The target is an Activator of Hsp90 ATPase homologue 1/2-like C-terminal domain-containing protein, and the site on it poses a mixed problem. Large aromatic and greasy side chains lie close to acidic ones, and strands nearby offer backbone groups for hydrogen bonds. A binder has to cover the greasy parts without burying charge badly, and it has to respect the acids around them. The binder here is a small protein of 89 residues that meets the site mainly with its first helix, the loop after it, a second helix and its first strand. Structures and outcomes alike are calculated from modelled interfaces; nothing here has been measured at the bench.

Target sequence: MSTEQYTLTMSREFDAPREKVFEAWMEPDKLTRWFGPAEVDAPREQIIVEPRVGGIWQVVMVWSDENGEQSAPIEATISELNSPALLVAQAKAAPDADHEYEEMHLEFEDLNGRTRMNLKQGPFASEEWVEMTRDGWGTSFDKLDALLAG

Starting binder sequence: MSAVERIAWVAAMSGGPVTEALQEILKILKDTDVSKFQLDFDGSWRIAAKMTEEQVEAVREYVGERETMTVEPAEDGLFDVTVEYRPPQ

Structure prediction before any mutation:
């Protein structure tokens, strides 16, 4: 049985201070405006963020196709929180996984009033899955760019 | 973004409900229109698509004790397929 695990690592710069980028991840009124790739919505009433270690970070993603409305939940627990520099959240892995948790690790570096956001996420089952996830984040972060510019 | 790319991203972000079987099925279906995709908070999932016979055979390799697969003939030599997963209690 393979034990290979793949990790997504990517960086994105935003023309906004760290406090604003961090708020966009932690405030439900912001999350609902940008979270999810193109054509995916995050309804405000289904977002829960408890801003503390051990708190819930939850979003339900919703989209429509020719066969009806589709949805998928994210239910994570904040494992590390150091505003405005660090957010780490973990979700339980599937029952058949060889690991207990899947993690999203976000660092926010100050670039003299701009922000470099460093994302590390995983494990994933394959490099192809990592690549697809990176592409989806690209369109989601384009929405975040637009939010921060306004 | 294609339907499969959207589903893959959503699945990756959902984490816990995404079993190895679902991950492999999504790879087999990467160029296929998926007609139903649902993950639930209880860890169950369902995926449906029109598949070629080759895809049906490939997907069947990932159907074990907790998955249920239905296959019905469809037009043009394709098959209407649904795979459902029931998590352990």
């Amino acid at each position: 049985m393979s034990t290979e695990q793949y990790t997504l690592t990517m960086s994105r710069e935003f023309d906004a201070p760290r406090e604003k980028v961090f708020e966009a991840w932690m405030e439900p009124d912001k999350l609902t405006r940008w979270f999810g790739p193109a054509e995916v919505d995050a309804p405000r009433e289904q977002i829960i963020v408890e801003p503390r270690v051990g708190g819930i970070w939850q979003v339900v993603m919703v989209w429509s196709d020719e066969n009806g409305e589709q949805s998928a939940p994210i239910e994570a627990t904040i494992s590390e929180l150091n505003s405005p520099a660090l957010l780490v959240a973990q979700a339980k892995a599937a029952p058949d996984a060889d690991h207990e948790y899947e993690e999203m690790h976000l660092e926010f570096e100050d670039l003299n009033g701009r922000t470099r956001m460093n994302l590390k996420q995983g494990p994933f089952a394959s490099e192809e899955w990592v690549e697809m996830t990176r592409d989806g984040w690209g369109t989601s972060f384009d929405k975040l760019d637009a939010l921060l510019a306004g | 973004m294609s339907a499969v790319e959207r589903i893959a991203w959503v699945a990756a972000m959902s984490g816990g409900p995404v079993t190895e079987a679902l991950q492999e099925i999504l790879k087999i279906l990467k160029d296929t229109d998926v007609s139903k995709f649902q993950l639930d908070f209880d860890g169950s999932w369902r995926i449906a698509a029109k598949m070629t016979e080759e895809q049906v055979e490939a997907v069947r390799e990932y159907v074990g004790e907790r998955e249920t697969m239905t296959v019905e003939p469809a037009e043009d030599g394709l098959f209407d397929v649904t795979v459902e997963y029931r998590p352990p209690q």

The starting binder is the first incumbent. Each design below changes the incumbent of that moment, and a swap is kept only if its design comes out ahead.

Q: Three swaps arrive together: Met1Lys at the binder's start, Val10Asn in helix 1 and Gly16Asp in the loop after it. Two bring charge and one brings polarity. What happens?

A: The design falls far behind in the prediction, and the incumbent stays. In the incumbent, Met1 packs on target Pro37, Val10 on Met61, Trp63 and Ala72, and Gly16 pairs backbone to backbone with Lys92 and Ala94. The new model settles on no trustworthy placement, so its contacts can't be read. Polar Asn10 probably suits those greasy neighbors poorly, but three swaps together leave the blame undivided.

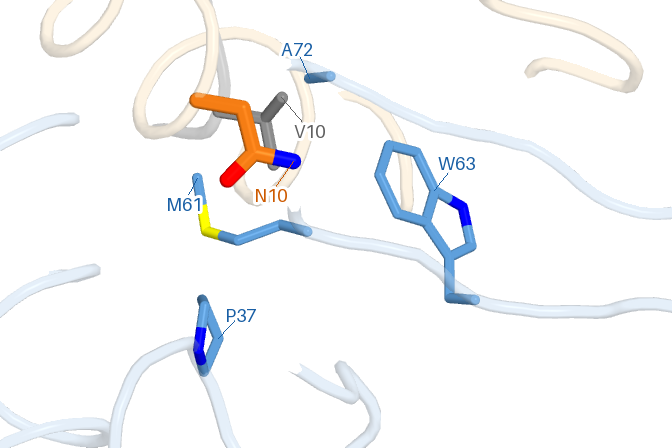
Val10Asn in close-up, with the old side chain gray, the new one orange and target residues Pro37, Met61, Trp63 and Ala72 blue. Each close-up shows one of several predicted models, with close polar atoms joined by dashes; a bond that most other predictions lack is treated as absent in the text.

Q: Lys36 sits in the binder's strand 1. What does Lys36Leu do, trading a positive charge for a greasy side chain?

A: It comes out level with the incumbent in silico, so Lys36 stays. Lys36 makes only slight contact with target Glu69 and Gln70, and Leu36 only grazes Glu69. With so little touching before or after, a small effect is perhaps unsurprising.

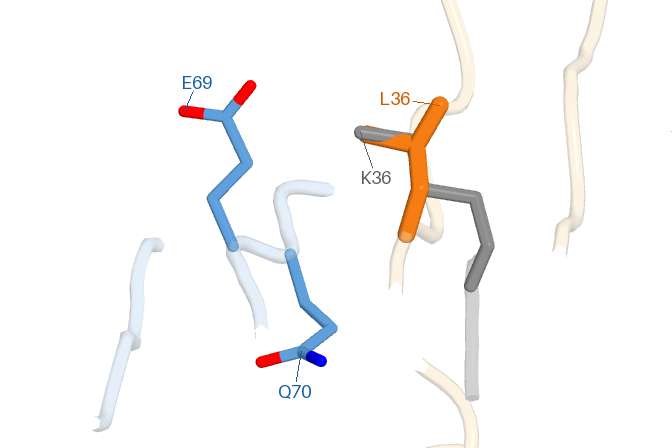
Lys36Leu in close-up, with target residues Glu69 and Gln70.

Q: Phe41 lies in the loop after strand 1. Can Phe41Asp, an acid in place of an aromatic ring, be tolerated?

A: In the prediction it neither gains nor loses noticeably, and Phe41 is retained. The ring packs on target Gln58, Val60, Pro73 and Glu75, whereas Asp41 sits near Glu75, like charge beside like. Elsewhere, binder Gln23 gains packing on Ala125 and a side-chain hydrogen bond to its backbone. That gain may offset the loss, though the contacts don't settle it.

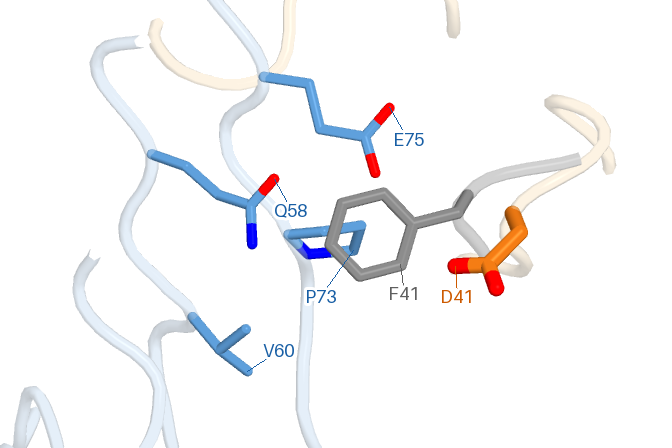
Phe41Asp in close-up, with target residues Gln58, Val60, Pro73 and Glu75.

Q: Trp9 is the bulkiest side chain in helix 1. What does Trp9Gln do, giving up an aromatic for something smaller and polar?

A: It far outperforms the incumbent in silico and replaces it, so Gln9 is carried forward. Trp9 packs broadly, on target Phe35, Gly36, Pro37, Met61, Thr133, Gly136 and Trp137, and its side chain bonds to the backbone of Thr133. Gln9 packs on just Pro37, Met132 and Gly136, while hydrogen-bonding to Asp135 and to the backbone of Met132. Nearby, Arg6 gains a side-chain bond to the backbone of Ala38. Relief from Trp's bulk is a plausible reason: fewer contacts at this position, but a better predicted interface.

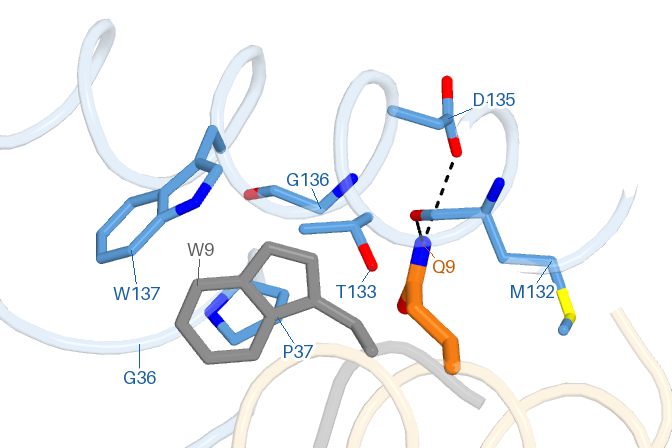
Trp9Gln in close-up, with target residues Gly36, Pro37, Met132, Thr133, Asp135, Gly136 and Trp137.

Q: Phe37 is in strand 1. Would Phe37Arg, a long charged side chain, serve as well as the ring?

A: No; the design is far behind in the prediction, and Phe37 remains. The ring packs on target Trp63 and Gln70, and the residue pairs backbone to backbone with Ser71. With Arg37 the model finds no reliable placement. A likely reason is that a charge is a poor replacement for a greasy ring against Trp63.

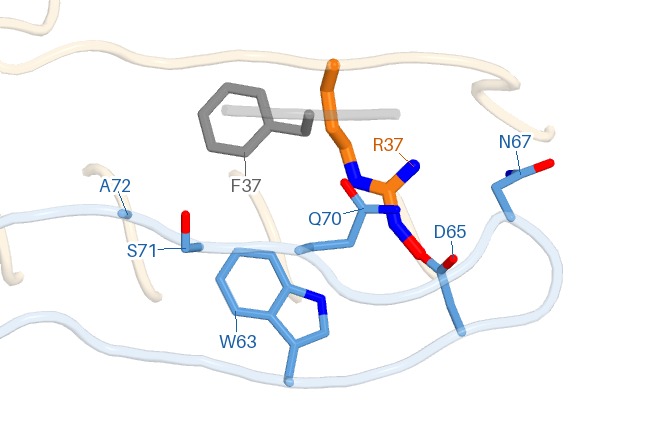
Phe37Arg in close-up, with target residues Trp63, Asp65, Asn67, Gln70, Ser71 and Ala72.

Q: Now Ala12Phe and Ser14Ile add greasy bulk to helix 1, while Phe41Thr removes a ring from the loop after strand 1. Does the trade pay?

A: This design underperforms by a wide margin in silico, and all three swaps are dropped. Ala12 packs on target Trp129; Phe12 touches both Phe124 and Trp129, with a backbone bond to Gln121. Ser14's side-chain bond to the backbone of Pro73 gives way to Ile14 packing on Phe35, Trp57, Ile74 and Met104. Thr41 keeps only faint contact with Pro73 and Glu75. Meanwhile Ile7 loses Gln70, Ala11 loses Trp129, and Gln9 loses its bond to Met132. Added bulk may be disturbing these neighbors, but the swaps can't be separated.

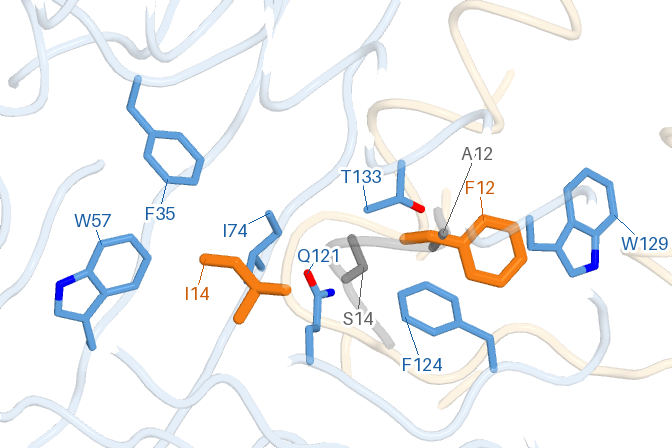
Ser14Ile and Ala12Phe in close-up, the old binder laid onto the new pose, with target residues Phe35, Trp57, Ile74, Gln121, Phe124, Trp129 and Thr133.

Q: Met13 is further along helix 1. Is Met13Gln, similar in length but polar, a fair substitute?

A: It is expected to hurt badly, and Met13 stays. Met13 packs on target Pro37, Thr133, Gly136 and Trp137; Gln13 holds on to only Pro37 and Trp137. Val10 picks up Pro37 and Val40, yet Ile7 loses Gln70 and Gln9 loses its bond to the backbone of Met132. The likeliest reason is that a polar side chain suits this largely nonpolar surface less well.

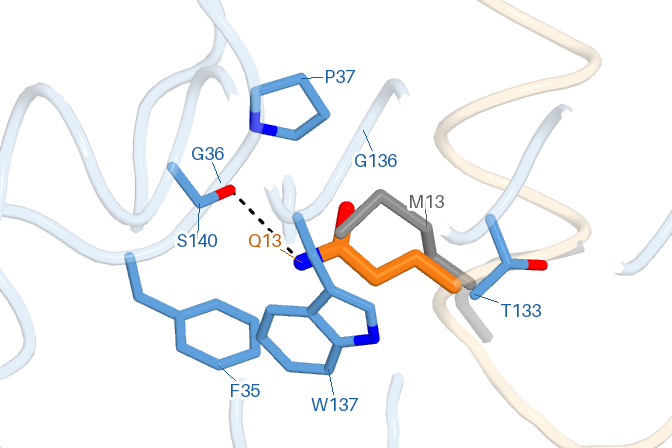
Met13Gln in close-up, with target residues Phe35, Gly36, Pro37, Thr133, Gly136, Trp137 and Ser140.

Q: Back at position 9, what does Gln9Met do, removing the polar group but keeping a flexible side chain of modest size?

A: It ties with the incumbent in the prediction, so Gln9 stays. Met9 still packs on target Pro37, Met132 and Gly136, but both of Gln9's hydrogen bonds, to Asp135 and to the backbone of Met132, disappear. Greasy contact may make up for them, which suggests that polarity isn't essential here.

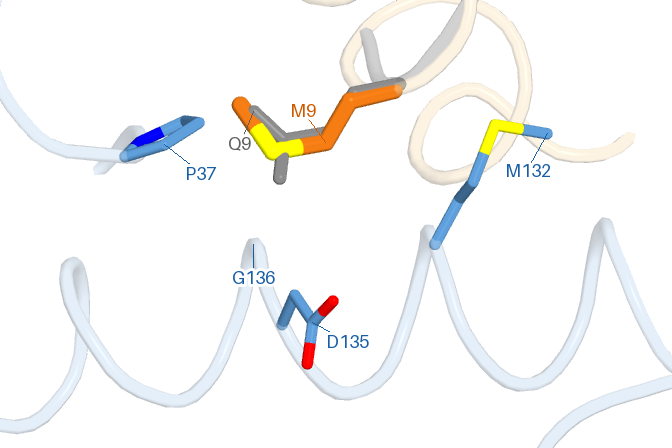
Gln9Met in close-up, with target residues Pro37, Met132, Asp135 and Gly136.

Q: Gly15 lies in the loop after helix 1 and has no side chain. Does Gly15Phe turn that vacancy into useful contact?

A: The design comes out behind in the prediction, and Gly15 is kept. Gly15 hardly meets the target, at Glu102, while Phe15 packs on Ile74, Ala91, Glu102 and Met104. The cost shows elsewhere: Ser14 loses its bond to the backbone of Pro73, Gln9 its bond to Met132, and Ile7 its packing on Gln70. The large ring probably gains its own contacts at its neighbors' expense.

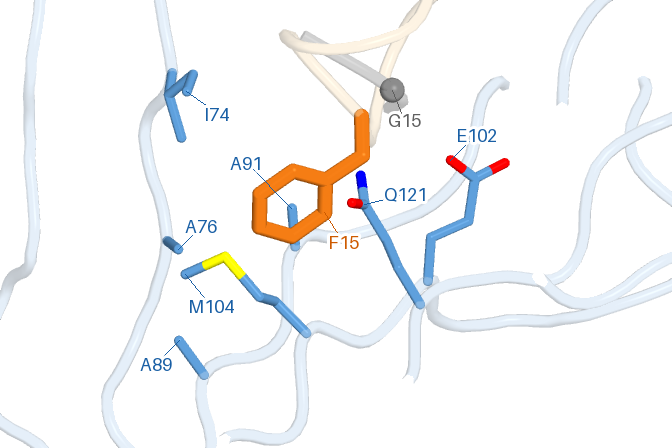
Gly15Phe in close-up, with target residues Ile74, Ala76, Ala89, Ala91, Glu102, Met104 and Gln121.

Q: Ala12 faces the target from helix 1. What does Ala12Asp do, placing a small acid there?

A: It underperforms in silico, and Ala12 remains. Asp12 packs on target Phe124 as well as Trp129 and hydrogen-bonds to Thr133, so it has more contacts than Ala12 did. But Ala11 and Val18 both lose Trp129, and Ile7 loses Gln70. A negative charge among aromatic rings is a reasonable suspect.

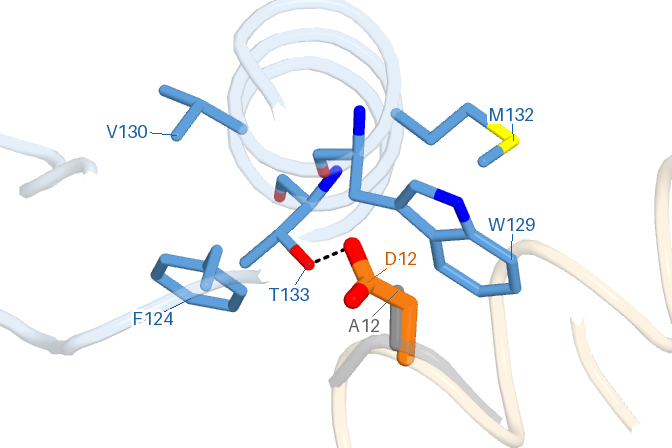
Ala12Asp in close-up, with target residues Phe124, Trp129, Val130, Met132 and Thr133.

Q: Helix 1 takes three swaps at once: Ile7Ser, Met13Leu and Ser14Pro. Does it cope?

A: The prediction puts this design far behind, and none of the three is kept. In the incumbent, Ile7 packs on target Trp63 and Gln70, Met13 on Pro37, Thr133, Gly136 and Trp137, and Ser14 bonds to the backbone of Pro73. No dependable pose comes back, so the new contacts are unknown. Ser7 surely offers less greasy surface than Ile7, but its share of the loss can't be isolated.

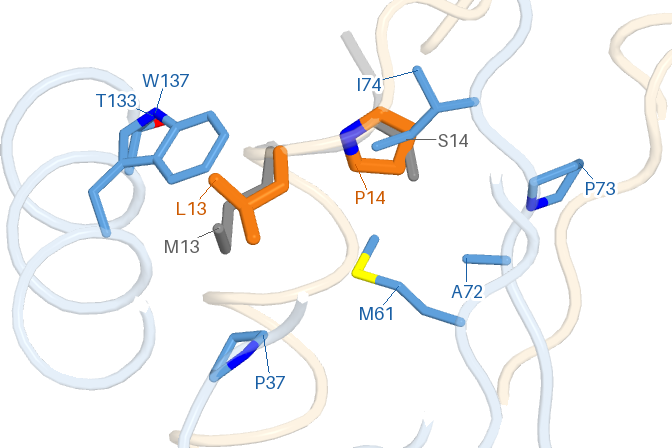
Met13Leu and Ser14Pro in close-up, with target residues Pro37, Met61, Ala72, Pro73, Ile74, Thr133 and Trp137.

Q: Another trio: Glu5Asp shortens an acid in helix 1, Ala12Gly strips a side chain there, and Pro17Arg puts a positive charge in the following loop. Where does that leave the design?

A: It comes out ahead in the prediction and becomes the incumbent, so Asp5, Gly12 and Arg17 are carried forward. Glu5 has no steady contact, while Asp5 packs on target Met132. Gly12 gives up Ala12's packing on Trp129 and gains a backbone bond to Gln121. Arg17, like Pro17, only brushes Lys92 and Ala94. Ala8 gains Trp129 and Val10 gains Pro37, though Ile7 loses Trp63 and Gln70. The smaller residue at 12 may let the helix settle better, but nothing isolates its effect from the other two.

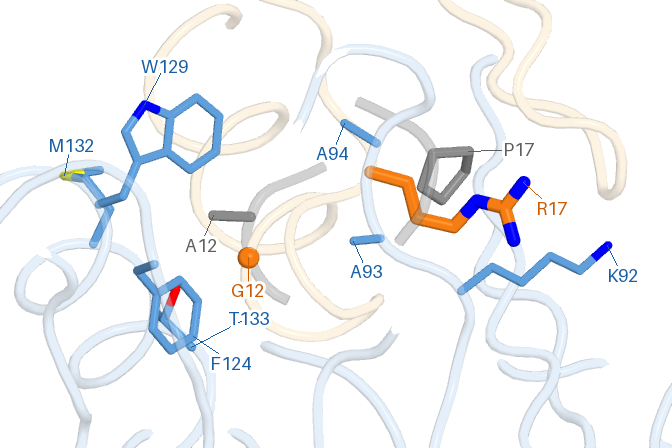
Ala12Gly and Pro17Arg in close-up, with target residues Lys92, Ala93, Ala94, Phe124, Trp129, Met132 and Thr133.

Q: Glu20 starts helix 2, close to an acid on the target. Does Glu20Gln, which removes the binder's negative charge, bring relief?

A: There is no real difference from the incumbent in silico, and Glu20 stays. The backbone bond to target Asp96 survives the swap, and only the like-charge proximity goes. That repulsion probably costs little in this model.

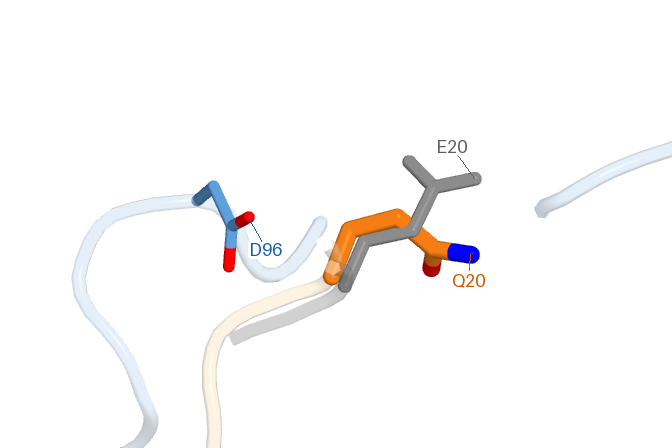
Glu20Gln in close-up, with target residue Asp96.

Q: Gln23Met in helix 2 comes with Phe37Tyr and Gln38Glu in strand 1. Can the strand accept a ring with a hydroxyl and a new acid beside it?

A: The design is far behind in the prediction, and all three swaps are discarded. Met23 still packs on target Trp129, and residue 38 barely reaches Ser71 either way. Tyr37 keeps Trp63 but loses its packing on Gln70, and its backbone now bonds to Gln70 rather than pairing with Ser71. Leu39 loses its own backbone pairing with Ser71. A new salt bridge from Lys27 to Glu128 doesn't rescue the design. The disturbed strand pairing may matter most, though the swaps remain entangled.

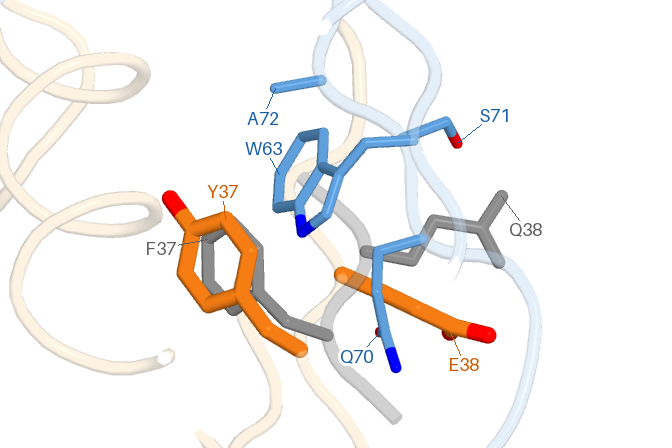
Phe37Tyr and Gln38Glu in close-up, with target residues Trp63, Gln70, Ser71 and Ala72.

Q: What if position 37 simply gets a larger aromatic, Phe37Trp, on its own?

A: It is expected to hurt severely, and Phe37 holds its place. Trp37 still packs on target Trp63 and Gln70, but its backbone bonds to Gln70 instead of pairing with Ser71. Farther off, Arg6 loses its salt bridge with Glu39, Val10 loses Val40, and Met13 loses a backbone bond to Gln121. The extra size probably shifts the binder, so being aromatic isn't enough.

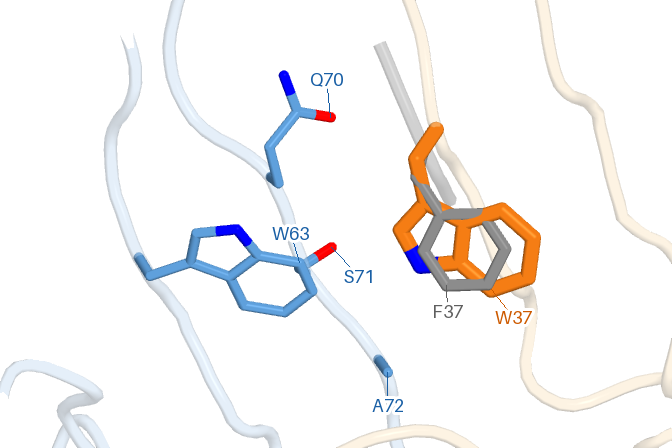
Phe37Trp in close-up, with target residues Trp63, Gln70, Ser71 and Ala72.

Q: Position 41 returns with Phe41Gln, polar but uncharged. Does it match the ring?

A: This time the design underperforms in silico, and Phe41 stays. Gln41 hydrogen-bonds to target Gln58 and still packs on Pro73 and Glu75, but contact with Val60 is gone. Lost greasy surface is a possible reason, held loosely: Asp41 lost more of it and tied, albeit against an earlier incumbent.

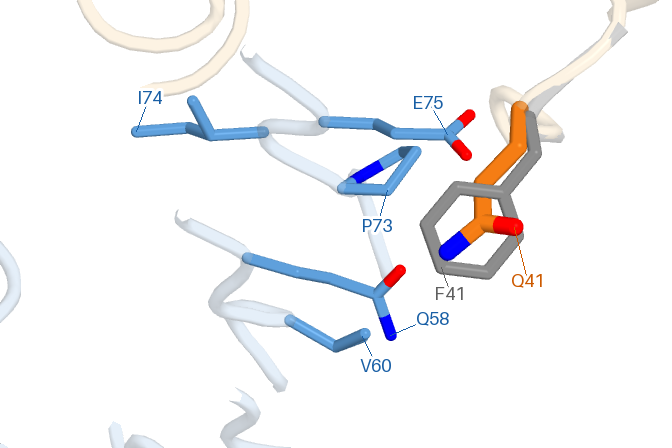
Phe41Gln in close-up, with target residues Gln58, Val60, Pro73, Ile74 and Glu75.

Q: Ala8 is in helix 1, near an acidic residue of the target. What does Ala8Lys do, adding length and a positive charge?

A: It outperforms the incumbent in silico and takes over, with Lys8 carried forward. Ala8 packs on target Trp129 and Met132; Lys8 keeps both and adds a salt bridge with Glu128. Gln9 loses its packing on Asp135, while Pro88 gains Pro95. Opposite charges meeting without loss of the existing packing is the natural explanation.

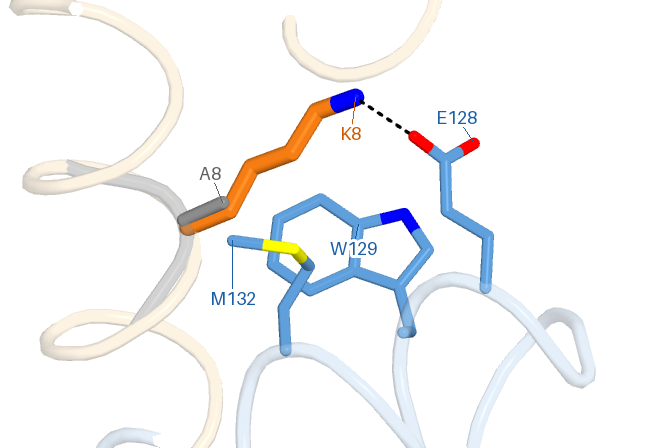
Ala8Lys in close-up, with target residues Glu128, Trp129 and Met132.

Q: Ser14Pro has appeared before in company. How does it fare alone, near the end of helix 1?

A: It comes out behind in the prediction, and Ser14 remains. Ser14's side chain bonds to the backbone of target Pro73; Pro14 packs on Ile74 instead. Pro88 also loses Pro95, and Asp33 ends up near like-charged Glu66. Proline's side chain can't form the hydrogen bond that serine's does, which probably accounts for part of the loss.

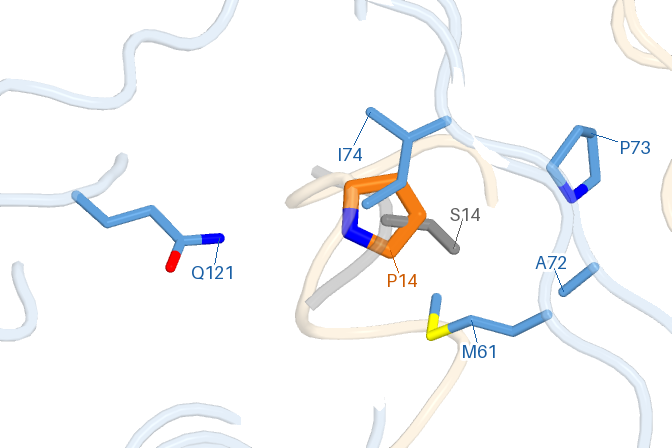
Ser14Pro in close-up, with target residues Met61, Ala72, Pro73, Ile74 and Gln121.

Q: Val34 sits in the loop leading into strand 1. Does Val34His, larger and more polar, find a partner?

A: The design underperforms in silico, and Val34 is kept. Val34's backbone bonds to target Gln70; His34 loses that and merely grazes Asn67. Asp33 and Ser35 gain backbone bonds to Asn67, but Val10 loses Pro37 and Val40, and Phe37 loses Gln70. The larger polar side chain may be shifting the strand's approach.

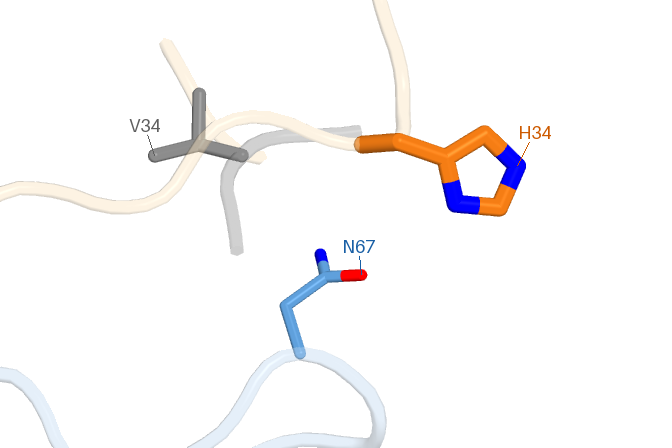
Val34His in close-up, with target residue Asn67.

The overall best is therefore the design with Lys8. It differs from the starting binder by Glu5Asp, Ala8Lys, Trp9Gln, Ala12Gly and Pro17Arg, and it far outperforms that binder in silico.

Final binder sequence: MSAVDRIKQVAGMSGGRVTEALQEILKILKDTDVSKFQLDFDGSWRIAAKMTEEQVEAVREYVGERETMTVEPAEDGLFDVTVEYRPPQ

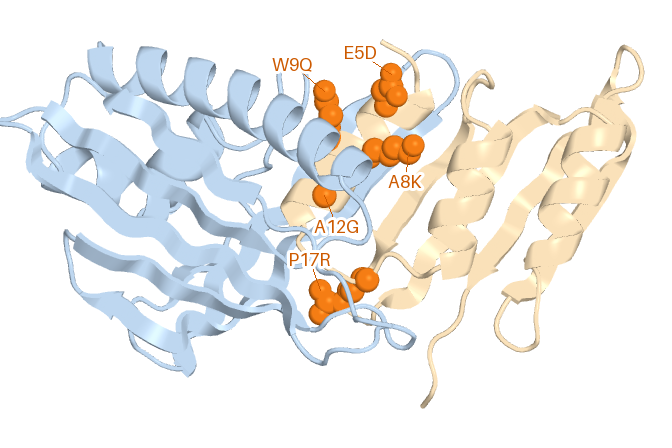
The whole final complex, with the target pale blue, the binder pale orange and the side chains that differ from the start shown as orange spheres.

What, then, does this target want from a binder? The predictions favor a helix that is greasy where it meets greasy surface and charged only where a partner waits. Met13 covers Pro37, Met61 and Trp137, and polar Gln fails there. Val10 lies against Met61 and Trp63, where a greasy side chain looks suitable, though Asn was tried only in company. Position 9 favors Gln or Met over bulky Trp. Position 12 seems to want something small: Asp alone hurts, Phe fails in company, and Gly arrives within a winning trio. Ser14 earns its place through its bond to the backbone of Pro73, and Gly15 is better left without a large ring.

Charge pays when it is matched. Lys8 meets Glu128 while still packing on Trp129, and Arg6 meets Glu39. In the final model Arg17 also pairs with Glu75, though its own contribution is never isolated.

On the strand, Phe37 is the firmest requirement: Arg and Trp each fail badly alone, and Tyr fails in company. It packs on Trp63 and Gln70 while its backbone pairs with Ser71. Val34 helps hold that edge through its backbone bond to Gln70. Phe41 is probably worth keeping, with some doubt, since Gln hurts but Asp once tied. Lys36 and Glu20 tolerate the swaps tried. What to avoid, then, is polarity at Met13, extra bulk at Phe37 or Gly15, and any new contact bought by disturbing the neighbors.